A binder to this site on the DUF6197 family protein from Mycobacteroides chelonae has to cover aromatic side chains while satisfying the acids, bases and backbone groups scattered among them. Covering a ring is generally favorable, but a polar group that loses its water needs a new partner. All structures and outcomes here are computed predictions, and none has been tested experimentally.

Target sequence: MSEKTVVEILEGGLDYLRKNGWRRGDFGYENPGDTCKAFALGAIYAAGEVPAGNFWGSPINIRSAVHCLNDELPSNAHGSVTYFNDAIAKRRRDVERVFARAIKKAKLDAAESATQTVEAA

Starting design, a 90-residue minibinder: MPEEYEEVDVDVTVSKDDQLIIILYQDGKLLGVFILQLDVPISDKRVMVYADHALMNAFKDPDSRFKLELISVDEESRSFRFRATRLKKQ

Predicted complex (target, then binder):
Amino acid sequence: MSEKTVVEILEGGLDYLRKNGWRRGDFGYENPGDTCKAFALGAIYAAGEVPAGNFWGSPINIRSAVHCLNDELPSNAHGSVTYFNDAIAKRRRDVERVFARAIKKAKLDAAESATQTVEAA
Amino acid sequence: MPEEYEEVDVDVTVSKDDQLIIILYQDGKLLGVFILQLDVPISDKRVMVYADHALMNAFKDPDSRFKLELISVDEESRSFRFRATRLKKQ
């Protein structure tokens, strides 16, 4: 089984939040198979089917998905989706909008890469 | 700026008013200070996420790998010391 793409991880994270709920201040999700509420990064770890809490030990596509979220934050979040989640977002929808922007960007990047791969072949 | 640090200490203190005070340093040299006012209380597990994030902000190279270890905790003051070690490329 090939590892998930950045787009798949981002979409899976948004789906996790919509199905299982959003929380602040704690993980909720810790291990594959959990279905409890999660913060934004917890949802990403859930979509990637990896344990929560170890960014630097995560596969590169999970780390890239986190950077995609961080890039879509308002400036007062200081590039931290975790800080945005715990101090700025007031509702789940605020986090969902960040995911939506990151997904749109990641889909554009993936489409460009797929076009280049087909032409090379 | 080139990345020159192989080992960084990260001190995190969580105040009773849900402020995070995060200090990065190496060999006694201050690298950065972040004071974050949170809107909710956080668990000790979330402290590690903020230590990771401070490191992530200091070193924005997606190919870099770090090992982040909890070195000590003072439970009375809710002060945590982490050590981040840059891993060699494998």

The binder lays its first helix across the site. At one end, its R46 and Y50 meet the target's D86, while D39 in the preceding loop pairs with the target's R24 and K90. At the other end, its D52, L55 and M56 gather around the target's F55 and W56. Each mutant is made from the best design so far, called the template, and compared with it.

For the binder carrying F to K at position 59, the predicted association with the target is disfavored relative to the template. F59 sits in a loop and only grazes the target's W56. The mutant cannot be placed reliably on the target, so its contacts offer no explanation. The ring may support the binder's own structure in a way that a charged chain cannot.

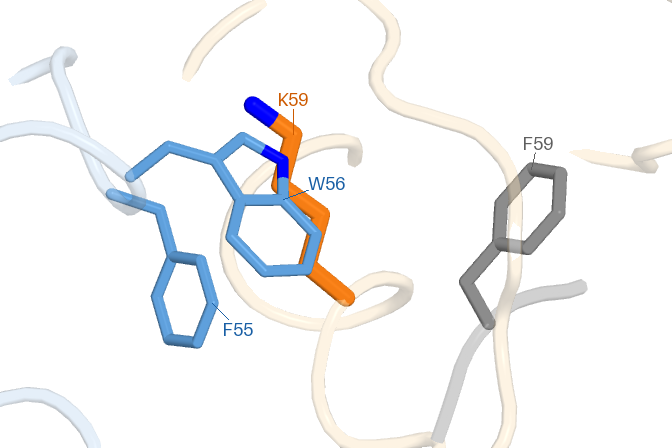
F to K at position 59, laid onto the template's pose, with the old side chain in gray, the new one in orange and the target's F55 and W56 in blue. In every panel, a dashed line is a polar contact in that particular model; some don't hold up in repeat predictions, and the text doesn't count them.

With D to E at position 52 in place, the binder roughly matches the template in the prediction. D52, on the helix, rests against the target's F55 and hydrogen bonds to W56. The longer glutamate touches both rings and bonds to the backbone of F55 instead. This looks like an even trade, and the template keeps D52.

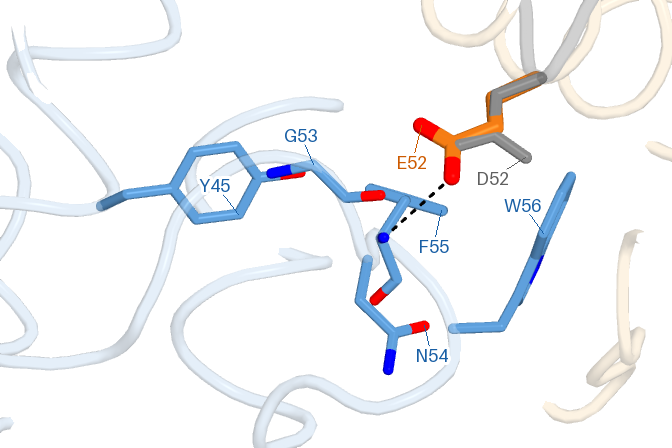
D to E at position 52, beside the target's Y45, F55 and W56.

Introducing R to S at position 46 is expected to lower binding to the target. R46 reaches from the helix to lie against the target's G25, D26 and F39, bonding to the backbone of D26 and forming a salt bridge with D86. No dependable bound arrangement emerges for the mutant. Serine is probably too short to span this space, and R46 stays.

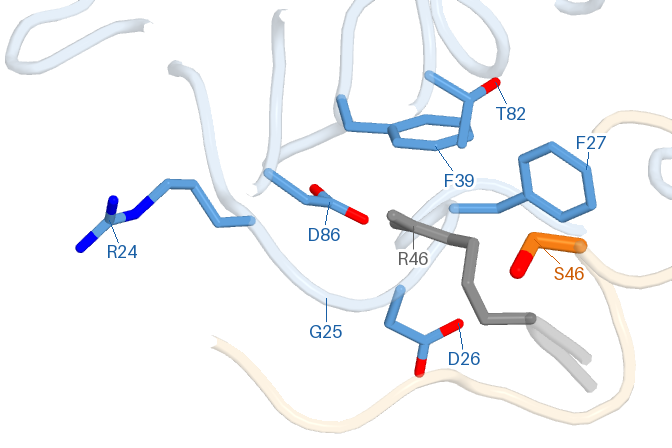
R to S at position 46, among the target's G25, D26, F39 and D86.

For the mutant carrying I to V at position 42 and L to F at position 55, the computed association is weaker than the template's. The binder's loop residue I42 brushes the target's G25 and D86, and its helical L55 lies against the target's W56. The mutant's placement is uncertain. A trimmed loop side chain or a bulky ring beside the tryptophan could be responsible, and neither swap is kept.

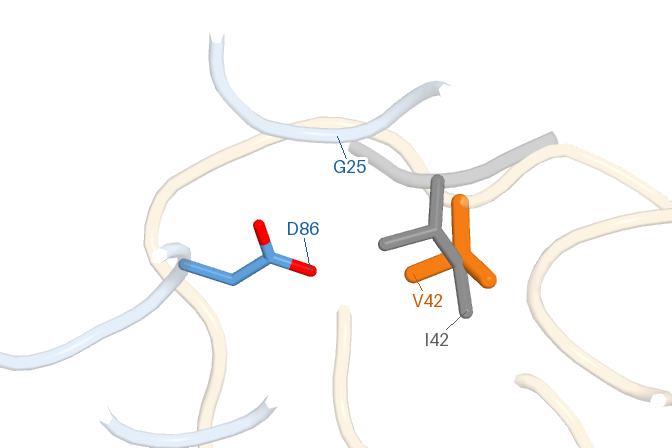
I to V at position 42, near the target's G25 and D86.

With V to E at position 49, H to Q at 53, L to V at 68 and S to T at 79 in place, the binder is predicted to outperform the template by a wide margin. On the helix, V49 touches the target's F27, F39 and T82, whereas E49 keeps F39 and hydrogen bonds to the target's Y45. H53 bonds to the target's S80 and the backbone of G79, while Q53 stays against S80 and bonds to N70 and the backbone of V81. Its flexible amide, both donor and acceptor, may suit that polar patch better than a ring.

In the binder's strands, V68 gains a contact with the target's W56 that L68 lacks, and position 79 makes no lasting contact either way. The gain cannot be assigned to any one swap, and all four enter the template.

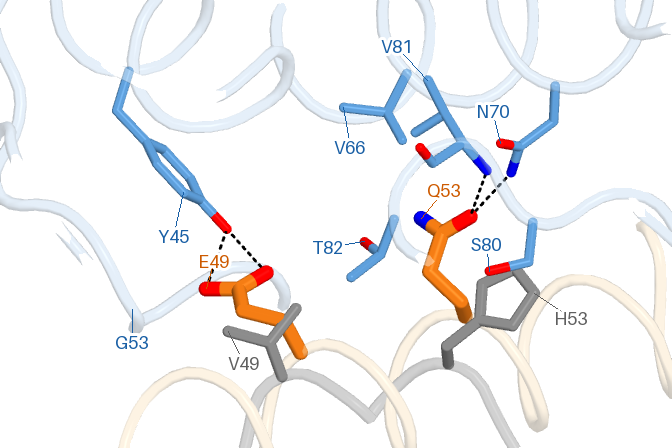
H to Q at position 53 and V to E at position 49, with the target's Y45, N70, S80, V81 and T82.

Introducing K to E at position 45 lowers predicted binding. Either side chain can lean from the helix onto the target's F27, but only lysine forms a salt bridge with the target's E30. Replacing that attraction with like charges is the likely cost, and K45 remains.

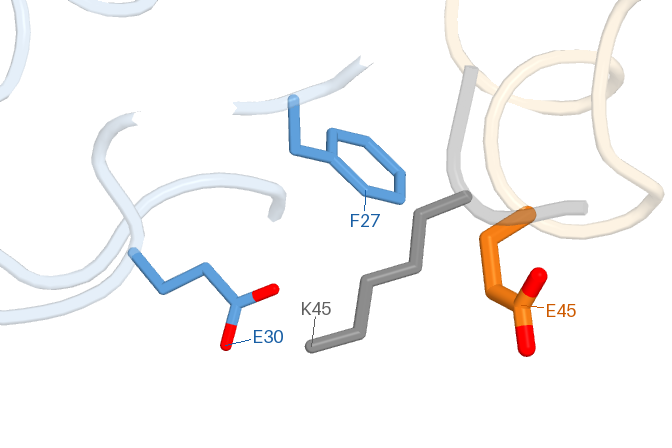
K to E at position 45, beside the target's F27 and E30.

For the binder carrying R to Y at position 46, the modelled association is favored over the template. Tyrosine gives up the arginine's salt bridge with the target's D86 and its bond to the backbone of D26. In return it hydrogen bonds to D86 and fits against G25, D26, F27, F39 and T82. A ring tipped with a hydroxyl seems to serve both the aromatic neighbors and the acid. Elsewhere, the binder's D39, S43 and Q53 gain hydrogen bonds to the target's D86, D26 and S80, respectively. Y46 is carried forward.

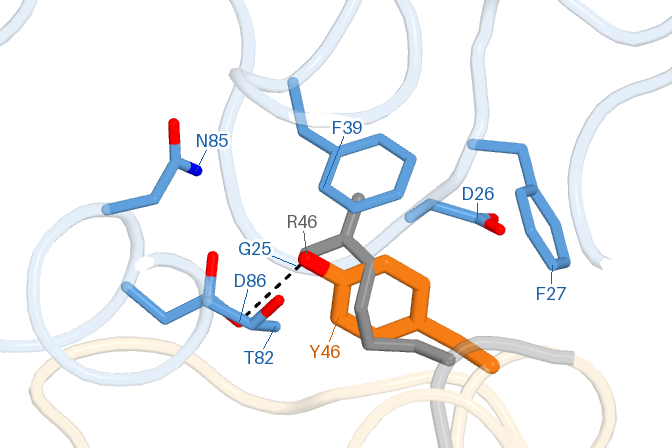
R to Y at position 46, among the target's G25, D26, F27, F39, T82 and D86.

With Y to K at position 46 and Y to F at position 50 in place, the binder falls far short of the template in the prediction. K46 forms a salt bridge with the target's D86 but no longer touches G25 or D26. F50 still lies against the target's T82 and Y83, but lacks the hydroxyl that bonds Y50 to D86 and the backbone of T82. The new charge pair apparently cannot make up for the combined losses, and both tyrosines stay.

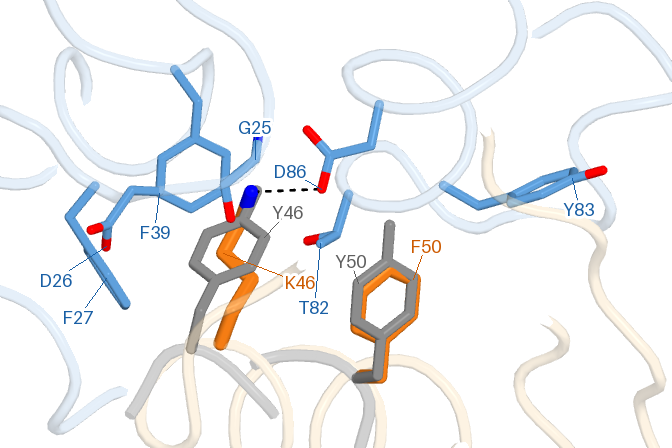
Y to K at position 46 and Y to F at position 50, with the target's F27, F39, T82, Y83 and D86.

Introducing D to Q at position 52, L to Y at 55, N to H at 57 and P to V at 62 is expected to weaken binding. Q52 bonds to the target's backbone at G53, F55 and W56, and Y55 keeps the leucine's contact with W56. H57 retains the asparagine's bond to the backbone of the target's H78 but drops the one to G79, while V62 in the loop adds contact with the target's H67. Meanwhile the binder's Q53 loses its hold on the target's S80 and V81. The added contacts may come at the price of a shifted helix, and the template is unchanged.

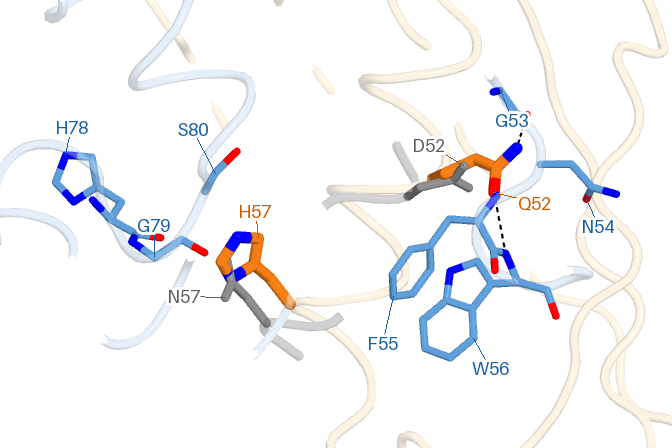
D to Q at position 52 and N to H at position 57, with the target's G53, F55, W56, H78 and G79.

For the mutant carrying D to K at position 39 and Y to M at position 46, the predicted association is strongly disfavored. K39 forfeits the salt bridges with the target's R24 and K90 and brings a positive charge toward them. M46 still covers the target's G25, D26, F27 and F39 but loses T82 and D86. Either loss could matter, and neither swap is retained.

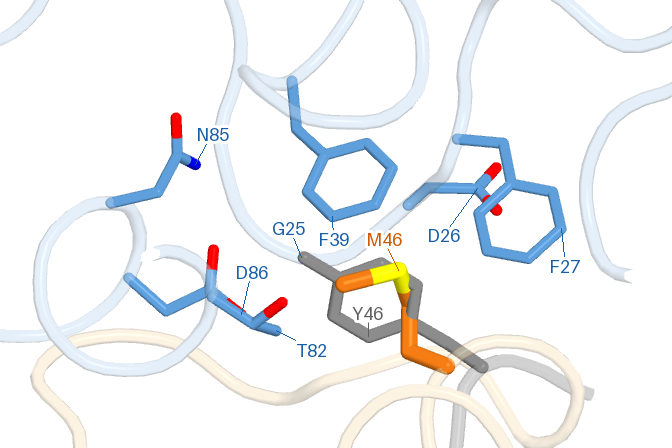
Y to M at position 46, among the target's F27, F39, T82 and D86.

With D to E at position 52 placed in the current template, the binder is predicted to underperform it. Glutamate again trades the hydrogen bond to the target's W56 for one to the backbone of F55. This time the binder's M56 also loses contact with W56, and its N57 loses the bond to the target's G79. A swap that is neutral in one background can evidently disturb neighbors in another, and D52 stays.

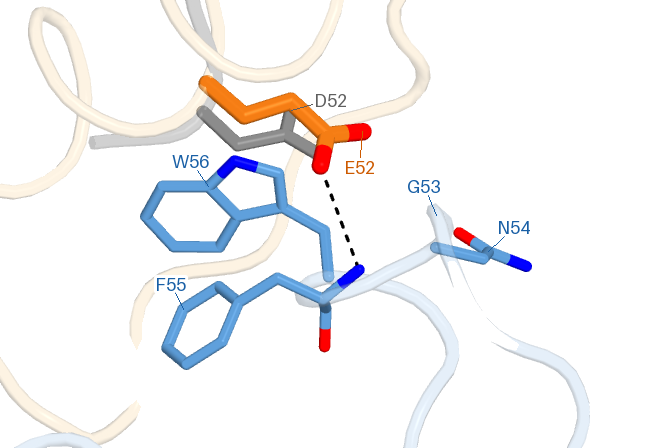
D to E at position 52, beside the target's G53, N54, F55 and W56.

Introducing F to Q at position 34 and P to K at position 41 raises predicted binding. F34, on a strand, has no persistent target contact, and Q34 only skims the target's H78. Loop position 41 hardly reaches the target's G25 as either residue. The binder's S64 gains a backbone hydrogen bond to the target's R63, but contacts at the swapped positions do not explain the improvement. Both swaps join the template.

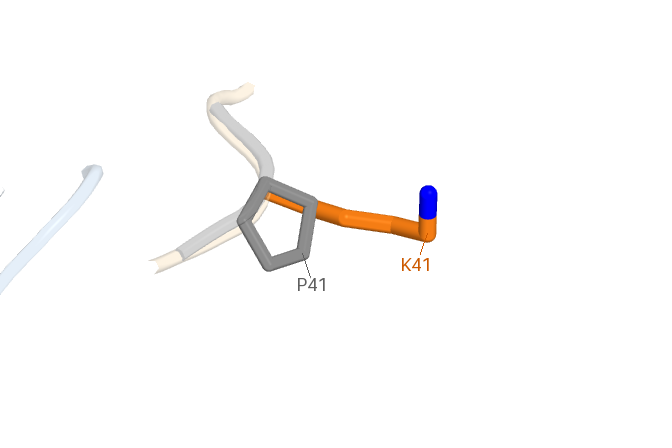
P to K at position 41, with no target residue near enough to be drawn.

For the binder carrying D to E at position 52 on this updated template, the computed association is disfavored. E52 once more bonds to the backbone of the target's F55 in place of W56, and now the adjacent Q53 loses its bond to the target's N70. The extra methylene may nudge the helix away from its other partners, so aspartate is kept.

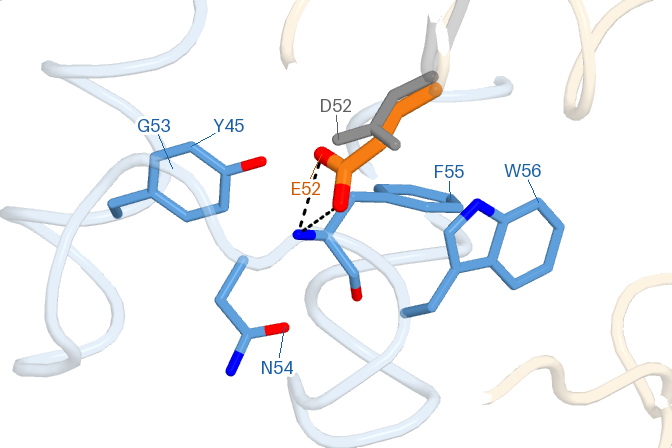
D to E at position 52, with the target's Y45, G53, F55 and W56.

With L to I at position 36, S to F at 43, Y to F at 46 and E to A at 49 in place, the binder is expected to underperform the template by a large margin. I36 preserves the strand's contact with the target's Y83. F43 keeps the loop's backbone bond to the target's G25 but loses the serine's bond to D26. F46 covers much the same surface as tyrosine without engaging the target's D86, and A49 touches the target's F27 but no longer F39. The missing hydroxyls are plausible causes, though no swap is isolated here, and none is kept.

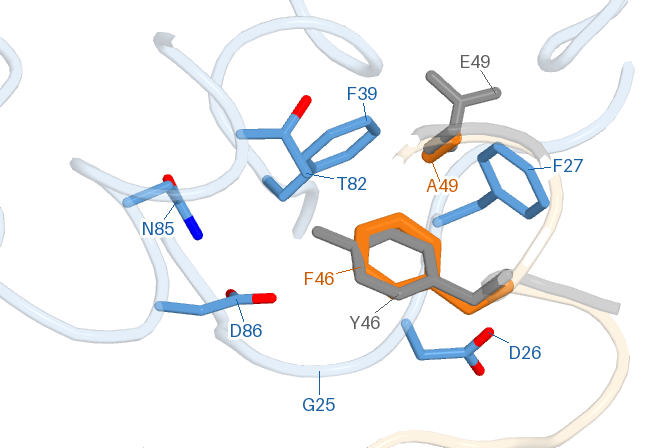
Y to F at position 46 and E to A at position 49, with the target's F27, F39, T82 and D86.

Introducing D to E at position 39, K to G at 45, Y to F at 50 and Q to N at 53 sharply lowers predicted binding. E39 maintains the salt bridges with the target's R24 and K90. G45 loses the bridge to the target's E30 and most of the contact with F27, and glycine may also loosen the helix. F50 again lacks the bonds to the target's T82 and D86, while the shorter N53 holds the target's S80 and V81 but misses N70. These losses probably add up, and the template stands.

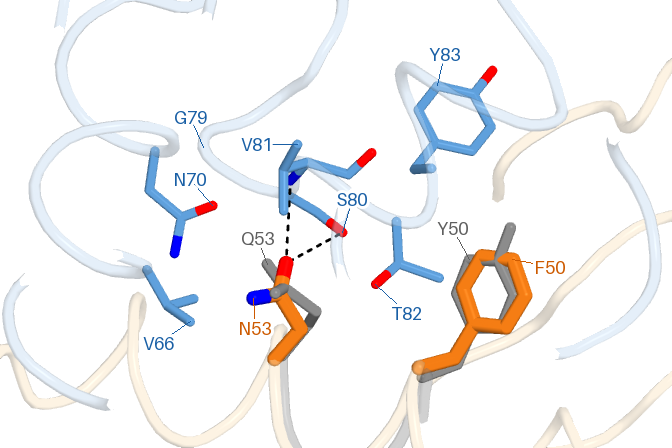
Q to N at position 53 and Y to F at position 50, with the target's N70, S80, V81, T82 and Y83.

For the binder carrying L to M at position 55, the modelled association is far less favorable than the template's. Both side chains touch the target's W56, yet the backbones of the binder's P62 and S64 lose their hydrogen bonds to the target's R63. Branched leucine may seat this end of the helix, and the loop beyond it, in a way that flexible methionine does not. The local contact alone does not explain so large a drop. L55 stays.

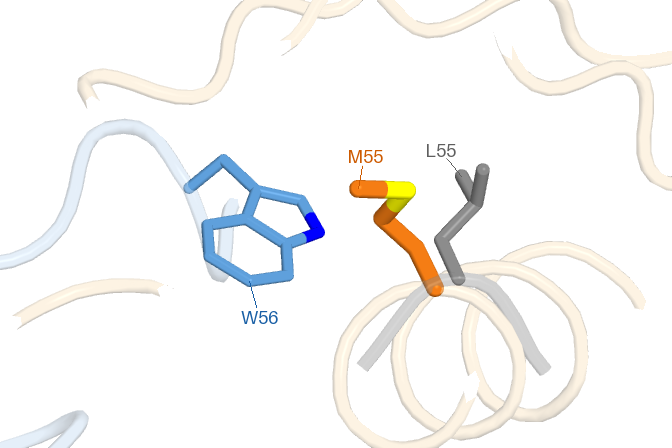
L to M at position 55, beside the target's W56.

The best design overall carries F to Q at position 34, P to K at 41, R to Y at 46, V to E at 49, H to Q at 53, L to V at 68 and S to T at 79. It is predicted to bind far better than the starting design, and its interface is modelled with confidence.

Final sequence: MPEEYEEVDVDVTVSKDDQLIIILYQDGKLLGVQILQLDVKISDKYVMEYADQALMNAFKDPDSRFKVELISVDEESRTFRFRATRLKKQ

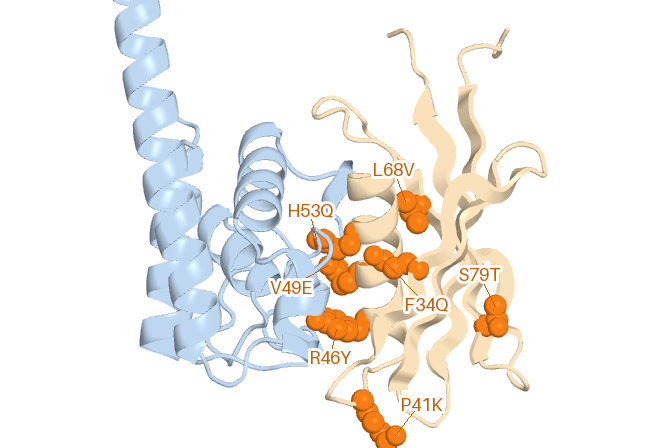
The whole final complex, with the target in pale blue, the binder in pale orange and the side chains that differ from the start as orange spheres.

The predictions favor a helix that presents tyrosines at binder positions 46 and 50, with rings against the target's F27, F39, T82 and Y83 and hydroxyls directed at D86. Tyrosine's advantage over arginine at 46 comes from a single swap, while the case for each hydroxyl rests on combined mutants. Around this core they favor complementary charges: lysine at 45 for the target's E30 and, less directly shown, an acid at 39 for its R24 and K90.

Farther along, the predictions favor aspartate at 52 and leucine at 55 against the target's W56, and a glutamine at 53 long enough to reach its N70. The binder's Q53, E49 and V68 are supported only as part of a group, and Q34 and K41 only as a pair. The changes to avoid are charge reversals at 39 and 45, a small residue at 46, loss of the tyrosine hydroxyls, a longer side chain at 52, replacement of L55 and lysine in place of F59.